# Designing a minibinder for a DUF4145 domain-containing protein

The target is a DUF4145 domain-containing protein from Desulfovibrionaceae.

Target sequence: MDDFDSKRASEVFLECSDLLSGKSDREIAIIGVAYIEDILTNMLEARIVPGSIDLKREDSFSFKVNLARAVGLLRKTAYDSLKNISHIRNKFAHDYSKKNLDDEKISSRIDVIFQLNKEIFEAVKNVAEESISEEYKEELDALLKNKTYRMRIVIACAAAGLSGALPSVEQLEEPQEVLDSYH

Starting binder: EEEEEEEEEDEEKREKKKEEVLKTMAEIFQKINKTLKQGKSPKNRKKLIELLRELGIAIAKYFALFW

Co-folded model of the target and the binder:
Amino acid sequence: MDDFDSKRASEVFLECSDLLSGKSDREIAIIGVAYIEDILTNMLEARIVPGSIDLKREDSFSFKVNLARAVGLLRKTAYDSLKNISHIRNKFAHDYSKKNLDDEKISSRIDVIFQLNKEIFEAVKNVAEESISEEYKEELDALLKNKTYRMRIVIACAAAGLSGALPSVEQLEEPQEVLDSYH
Amino acid sequence: EEEEEEEEEDEEKREKKKEEVLKTMAEIFQKINKTLKQGKSPKNRKKLIELLRELGIAIAKYFALFW
Repeated sequence: MDDFDSKRASEVFLECSDLLSGKSDREIAIIGVAYIEDILTNMLEARIVPGSIDLKREDSFSFKVNLARAVGLLRKTAYDSLKNISHIRNKFAHDYSKKNLDDEKISSRIDVIFQLNKEIFEAVKNVAEESISEEYKEELDALLKNKTYRMRIVIACAAAGLSGALPSVEQLEEPQEVLDSYH
Repeated sequence: EEEEEEEEEDEEKREKKKEEVLKTMAEIFQKINKTLKQGKSPKNRKKLIELLRELGIAIAKYFALFW
């Protein structure tokens, strides 16, 4: 079908989900971004011209997201989503925000991420509602409204999806020697 | 011209893959619902865990098609 690595994606999804399970919203944001960052770094190293730049730990997550967008690894929706995730992590890193729904700035950014991915979440919700008995629909609705759960699922899905796509990343080539064509 | 046709074919292929993943999710949800109705047992709990694992993978593949 394609080069998507479903086995790797499955392993990453479960590993990420286990890592974030039972964690505070602060821990989810900080650990989750670090986990995505590792995958994004591998994608960038698989993409950029070998030896062109050295991606250091000091390079910010936001810089890596920008670079990945610039080199064609991320659609705009993915880019905007990861930028919002980065902003949420930064809020928690400053010990400035509350840990839950009381922080309007964090809650607002989670809502933006879901709006950006509305087509995905609406499709999943519709399929679930058509398949799940009436007695379980209230529980499903409560899960889909829970901000902590929404953040966890977005991070785990992003990590898994990016990791599964990694083997299909095509490396950019060194530019051709233009000077050799001059006389 | 040729690049535009190739991009249109790639988008059509992506849309077909989206439909395939949605069908997979529907099948998984139907199995989850059936397992829930069979009652609470250690066997059914193991089956639910496996189905939730499969569901997560399907959702992640769906995300990847948009991202």

Every structure and effect described here comes from a computer prediction, and none has been measured.

## I57V

Does I57V damage the interface? No, predicted binding improves greatly. In the binder's second helix, valine keeps isoleucine's contact with target S10, while binder K61 gains target S6 and binder N33 loses some packing against target S133. The smaller side chain may fit better against this target helix. The variant becomes the template, the best design so far, on which further substitutions are made.

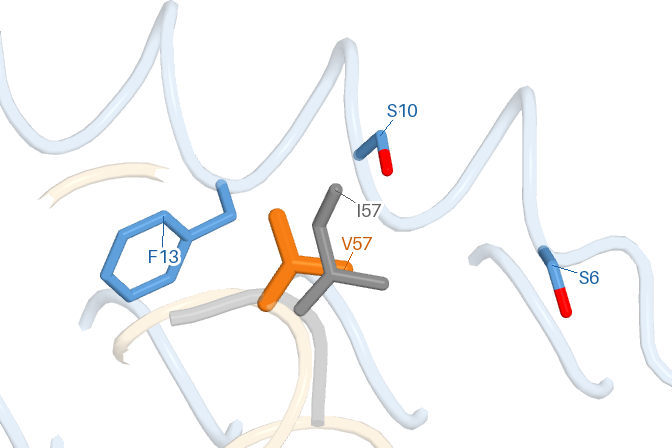
I57V beside target S6, S10 and F13, with the old side chain gray, the new one orange and target residues blue. Throughout, dashed lines are the polar contacts of just the one model drawn; a bond that most other predictions lack is treated as absent in the text.

## Q30N

Suppose Q30N is introduced: is binding predicted to drop? Yes, sharply. Both side chains only graze target S131 from the first helix, though binder A60 loses contact with target C157. Asparagine suits helices less well than glutamine, which may matter more than the local contact. The template keeps Q30.

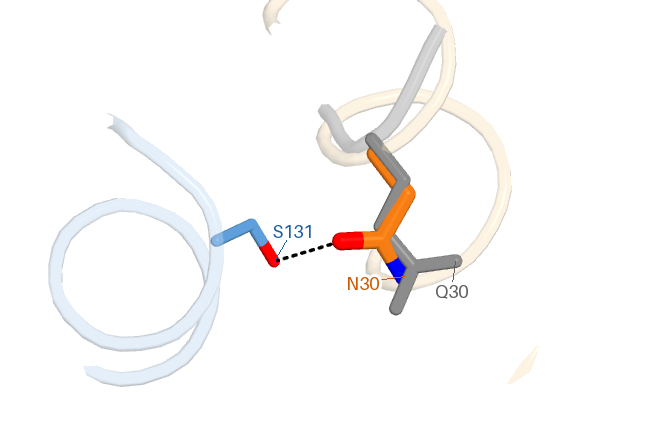
Q30N beside target S131.

## A64Y

What does A64Y mean for binding? It is predicted to be much weaker. Alanine in the second helix nestles against target F4 and G161. Tyrosine keeps F4 but trades G161 for target A165, suggesting that the ring cannot fit where a methyl group lies close to glycine. A64 stays.

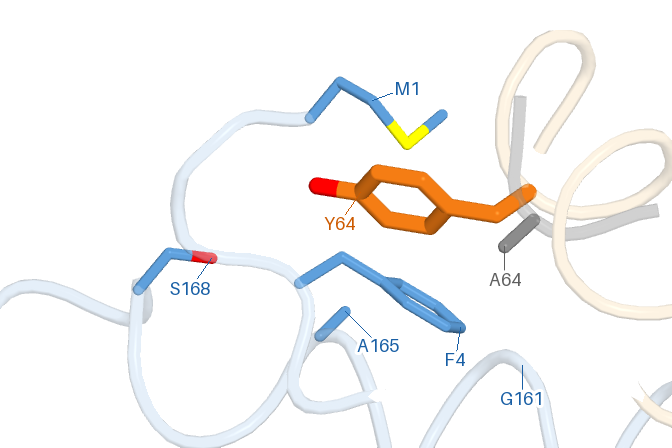
A64Y with target M1, F4, G161, A165 and S168.

## I49R

Does I49R harm the interface? No, binding likely benefits. Neither residue makes lasting contact with the target from this second-helix position, and binder K61 loses target S6, so the contacts do not explain the gain. R49 joins the template.

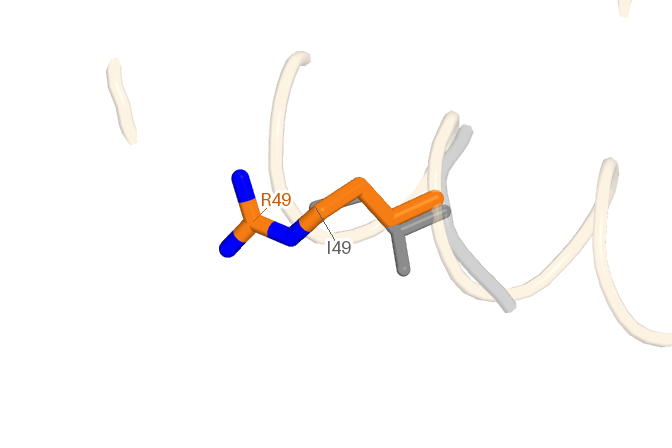
I49R, with no target residue near enough to be drawn.

## F63M

With F63M in place, is binding expected to fall? Yes, it is predicted to fall. Phenylalanine in the second helix lies against target N117, I120, F121 and C157, whereas methionine retains only I120 and C157. New contacts elsewhere, including a salt bridge from binder K18 to target E119, do not compensate. This largely hydrophobic patch seems to prefer a broad ring, and F63 is retained.

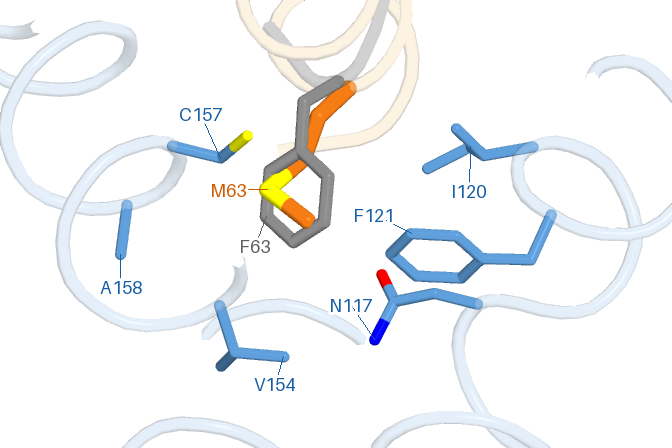
F63M among target N117, I120, F121, V154, C157 and A158.

## A26K and F66M

How would you sum up the effect of A26K with F66M? Predicted binding is enhanced. In the first helix, A26 hardly reaches target V127 and S131, whereas lysine lies along V127 and forms a salt bridge with target E130. In the second helix, M66 keeps phenylalanine's contacts with target E119 and I120.

Target E119 also gains a salt bridge from binder K18 and a hydrogen bond from binder Y62, and binder R53 now hydrogen-bonds to target S10. The added polar pairing may help, but neither substitution can be credited alone. Both enter the template.

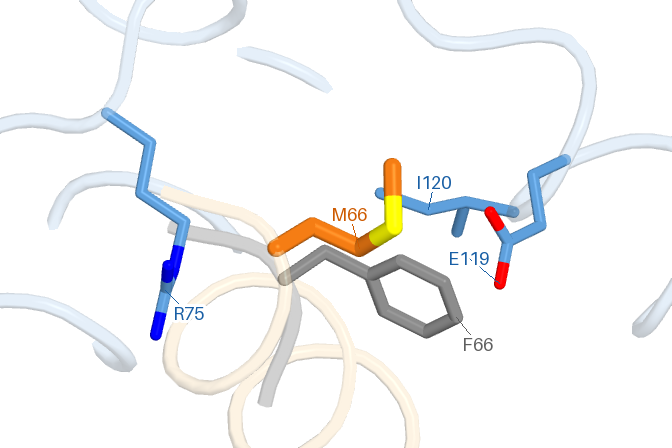
F66M with target R75, E119 and I120.

## R53A

Is R53A detrimental to the interface? No, binding likely holds. Alanine gives up the hydrogen bond from the second helix to target S10 but still touches target L14, so that bond appears dispensable. With no clear gain, the template keeps R53.

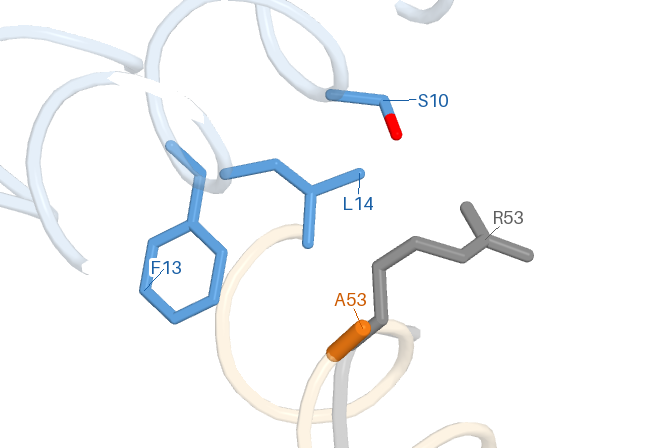
R53A near target S10, F13 and L14.

## Q30K

If Q30K is made, does predicted binding decline? No, it stays about level. Lysine, like glutamine, only brushes target S131. Unlike asparagine, both are long and comfortable in a helix, which may explain the tolerance. Q30 remains.

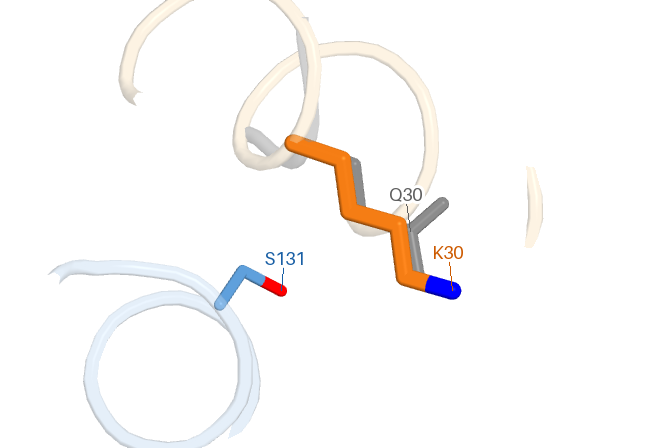
Q30K beside target S131.

## R14K and K26L

What follows for binding from R14K with K26L? A large reduction is predicted. In the first helix, K14 loses arginine's packing against target R75 while remaining near its like charge. L26 still touches target V127 but cannot form the salt bridge to target E130. Either loss could contribute, and the pair does not separate them. Neither substitution is kept.

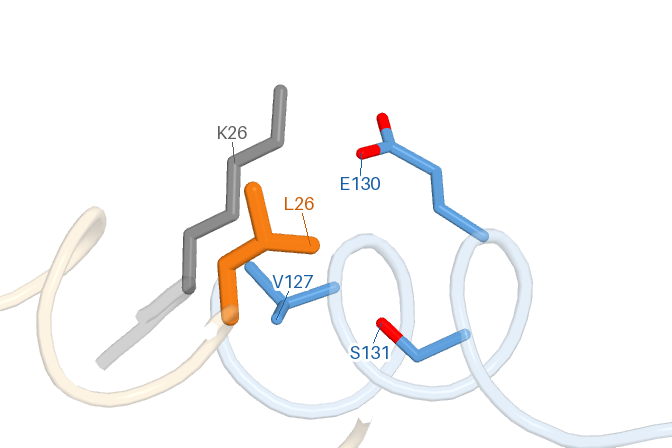
K26L with target V127, E130 and S131.

## L22K

Does L22K weaken the interface? No, it is predicted to strengthen it. Leucine in the first helix only skims target A123 and V127, while lysine rests against A123. Nearby, binder M25 gains contacts with both. Lysine may suit this margin because its hydrocarbon stem can pack while its charge stays in water. K22 is carried forward.

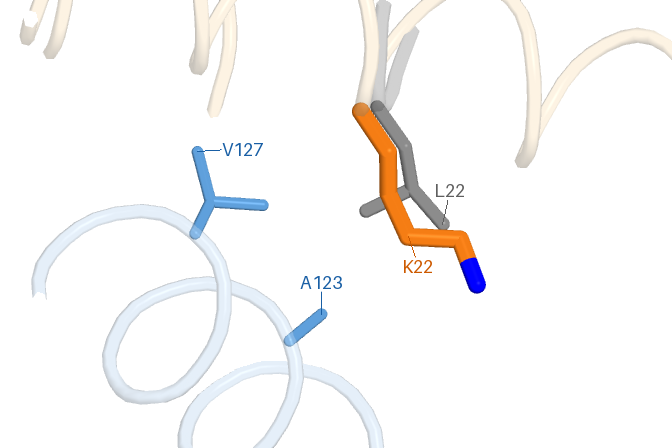
L22K beside target A123 and V127.

## L65F

Assuming L65F is introduced, should we expect binding to drop? Yes, the predicted drop is large. Both residues, late in the second helix, touch target M1 and make a backbone hydrogen bond to target R75. However, binder K17 loses target M1 and binder K22 loses target A123, so the ring may displace the first helix. L65 stays.

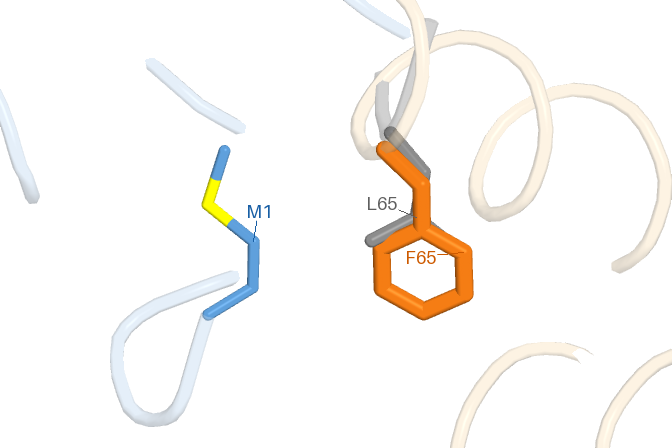
L65F beside target M1.

## M66L

What is the consequence of M66L for binding? It is predicted to be essentially unaltered. Leucine meets target E119 and I120 as methionine does, suggesting that either nonpolar chain serves here. The template keeps M66.

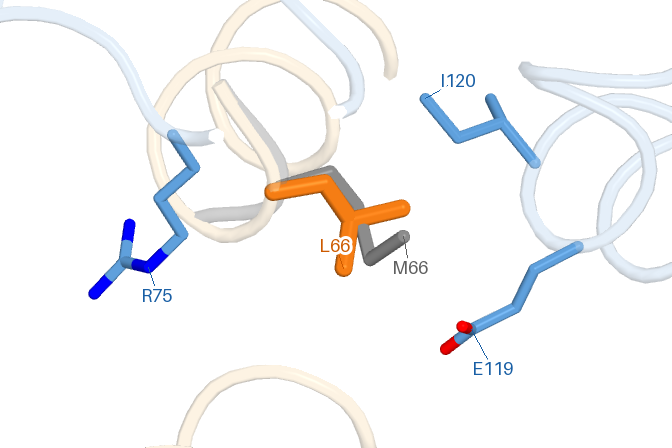
M66L with target R75, E119 and I120.

## K26R and Q30R

Do K26R and Q30R together damage the interface? No, predicted binding is about the same. R26 preserves the contact with target V127 and the salt bridge to target E130, while R30 remains at the fringe of target S131. Both positions appear to accept long, positive side chains. The template is unchanged.

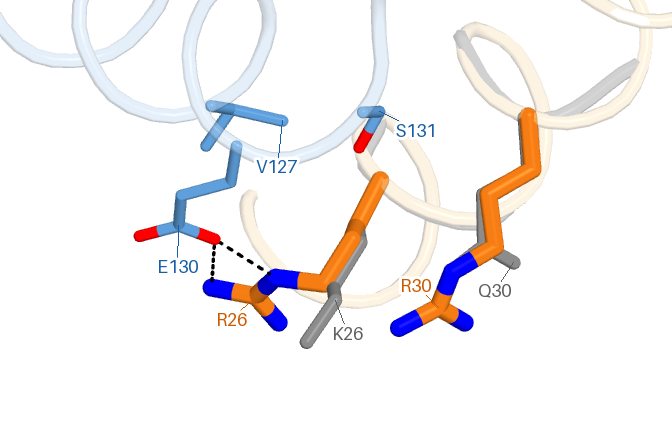
K26R and Q30R with target V127, E130 and S131.

## M25F

Say M25F is introduced: is binding predicted to suffer? Yes, severely. From the first helix, both side chains touch target A123, V124 and V127. Elsewhere contacts shift: binder Y62 loses target A123, for example, while binder F63 gains target N117 and F121. The rigid ring may crowd a space to which flexible methionine adapts. M25 is retained.

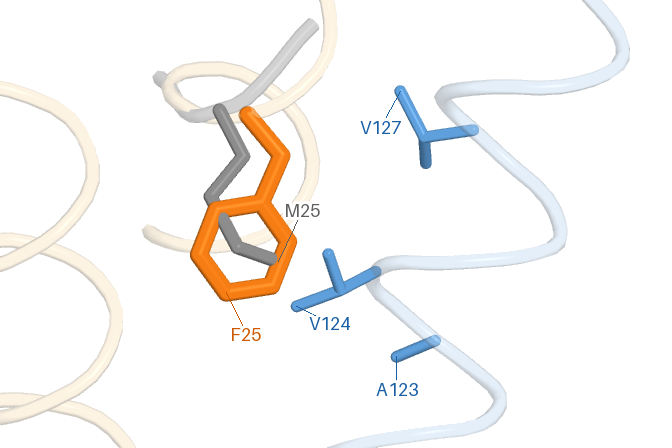
M25F against target A123, V124 and V127.

## A60P

How does binding fare with A60P? It is predicted to be greatly reduced. Proline touches target C157 and A160 as alanine does, but binder M25 loses target A123 and V127. Proline lacks the backbone NH needed for helical hydrogen bonding, so it probably distorts the second helix. A60 stays.

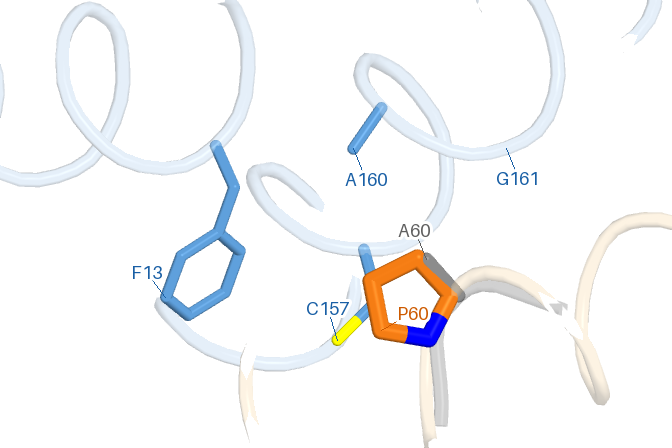
A60P near target F13, C157, A160 and G161.

## The resulting design

The best design overall carries L22K, A26K, I49R, I57V and F66M. Its modelled interface is confident, and it is predicted to bind far better than the starting binder.

Final binder: EEEEEEEEEDEEKREKKKEEVKKTMKEIFQKINKTLKQGKSPKNRKKLRELLRELGVAIAKYFALMW

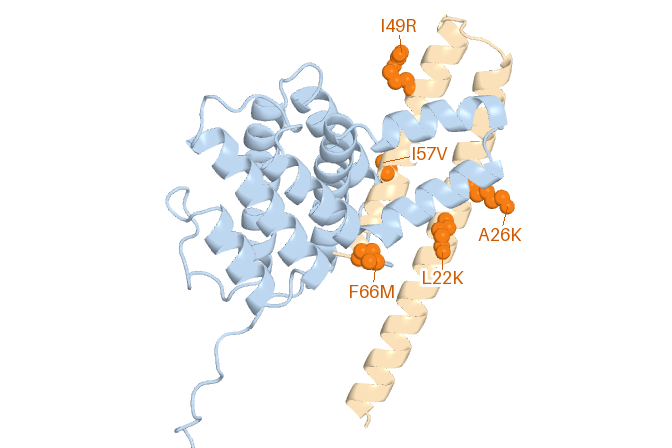
The whole final complex, with the target pale blue, the binder pale orange and side chains that differ from the start as orange spheres.

## What this target wants from a binder

The predictions favor a closely fitted hydrophobic core: flexible methionine at binder position 25 against target A123, V124 and V127, and phenylalanine at 63 against target I120 and C157. They favor alanine at 60 and 64, facing target C157, A160 and G161, along with valine at 57 and leucine at 65. Methionine and leucine serve about equally at 66.

Other binder residues also carry the modelled interface, though their importance is untested. F29, I59, Y62 and W67 supply nonpolar packing, W67 also hydrogen-bonds to target R75 and N117, and N33 and K37 hydrogen-bond to target S133.

Around the edge, the predictions favor long, positive side chains: lysine at 22, and lysine or arginine at 26 near target E130, although 26 is only ever changed alongside another position. Arginine is also preferred to isoleucine at 49, away from the target.

The predictions disfavor aromatic rings at 25, 64 and 65, methionine at 63, proline at 60, asparagine at 30, and R14K combined with K26L.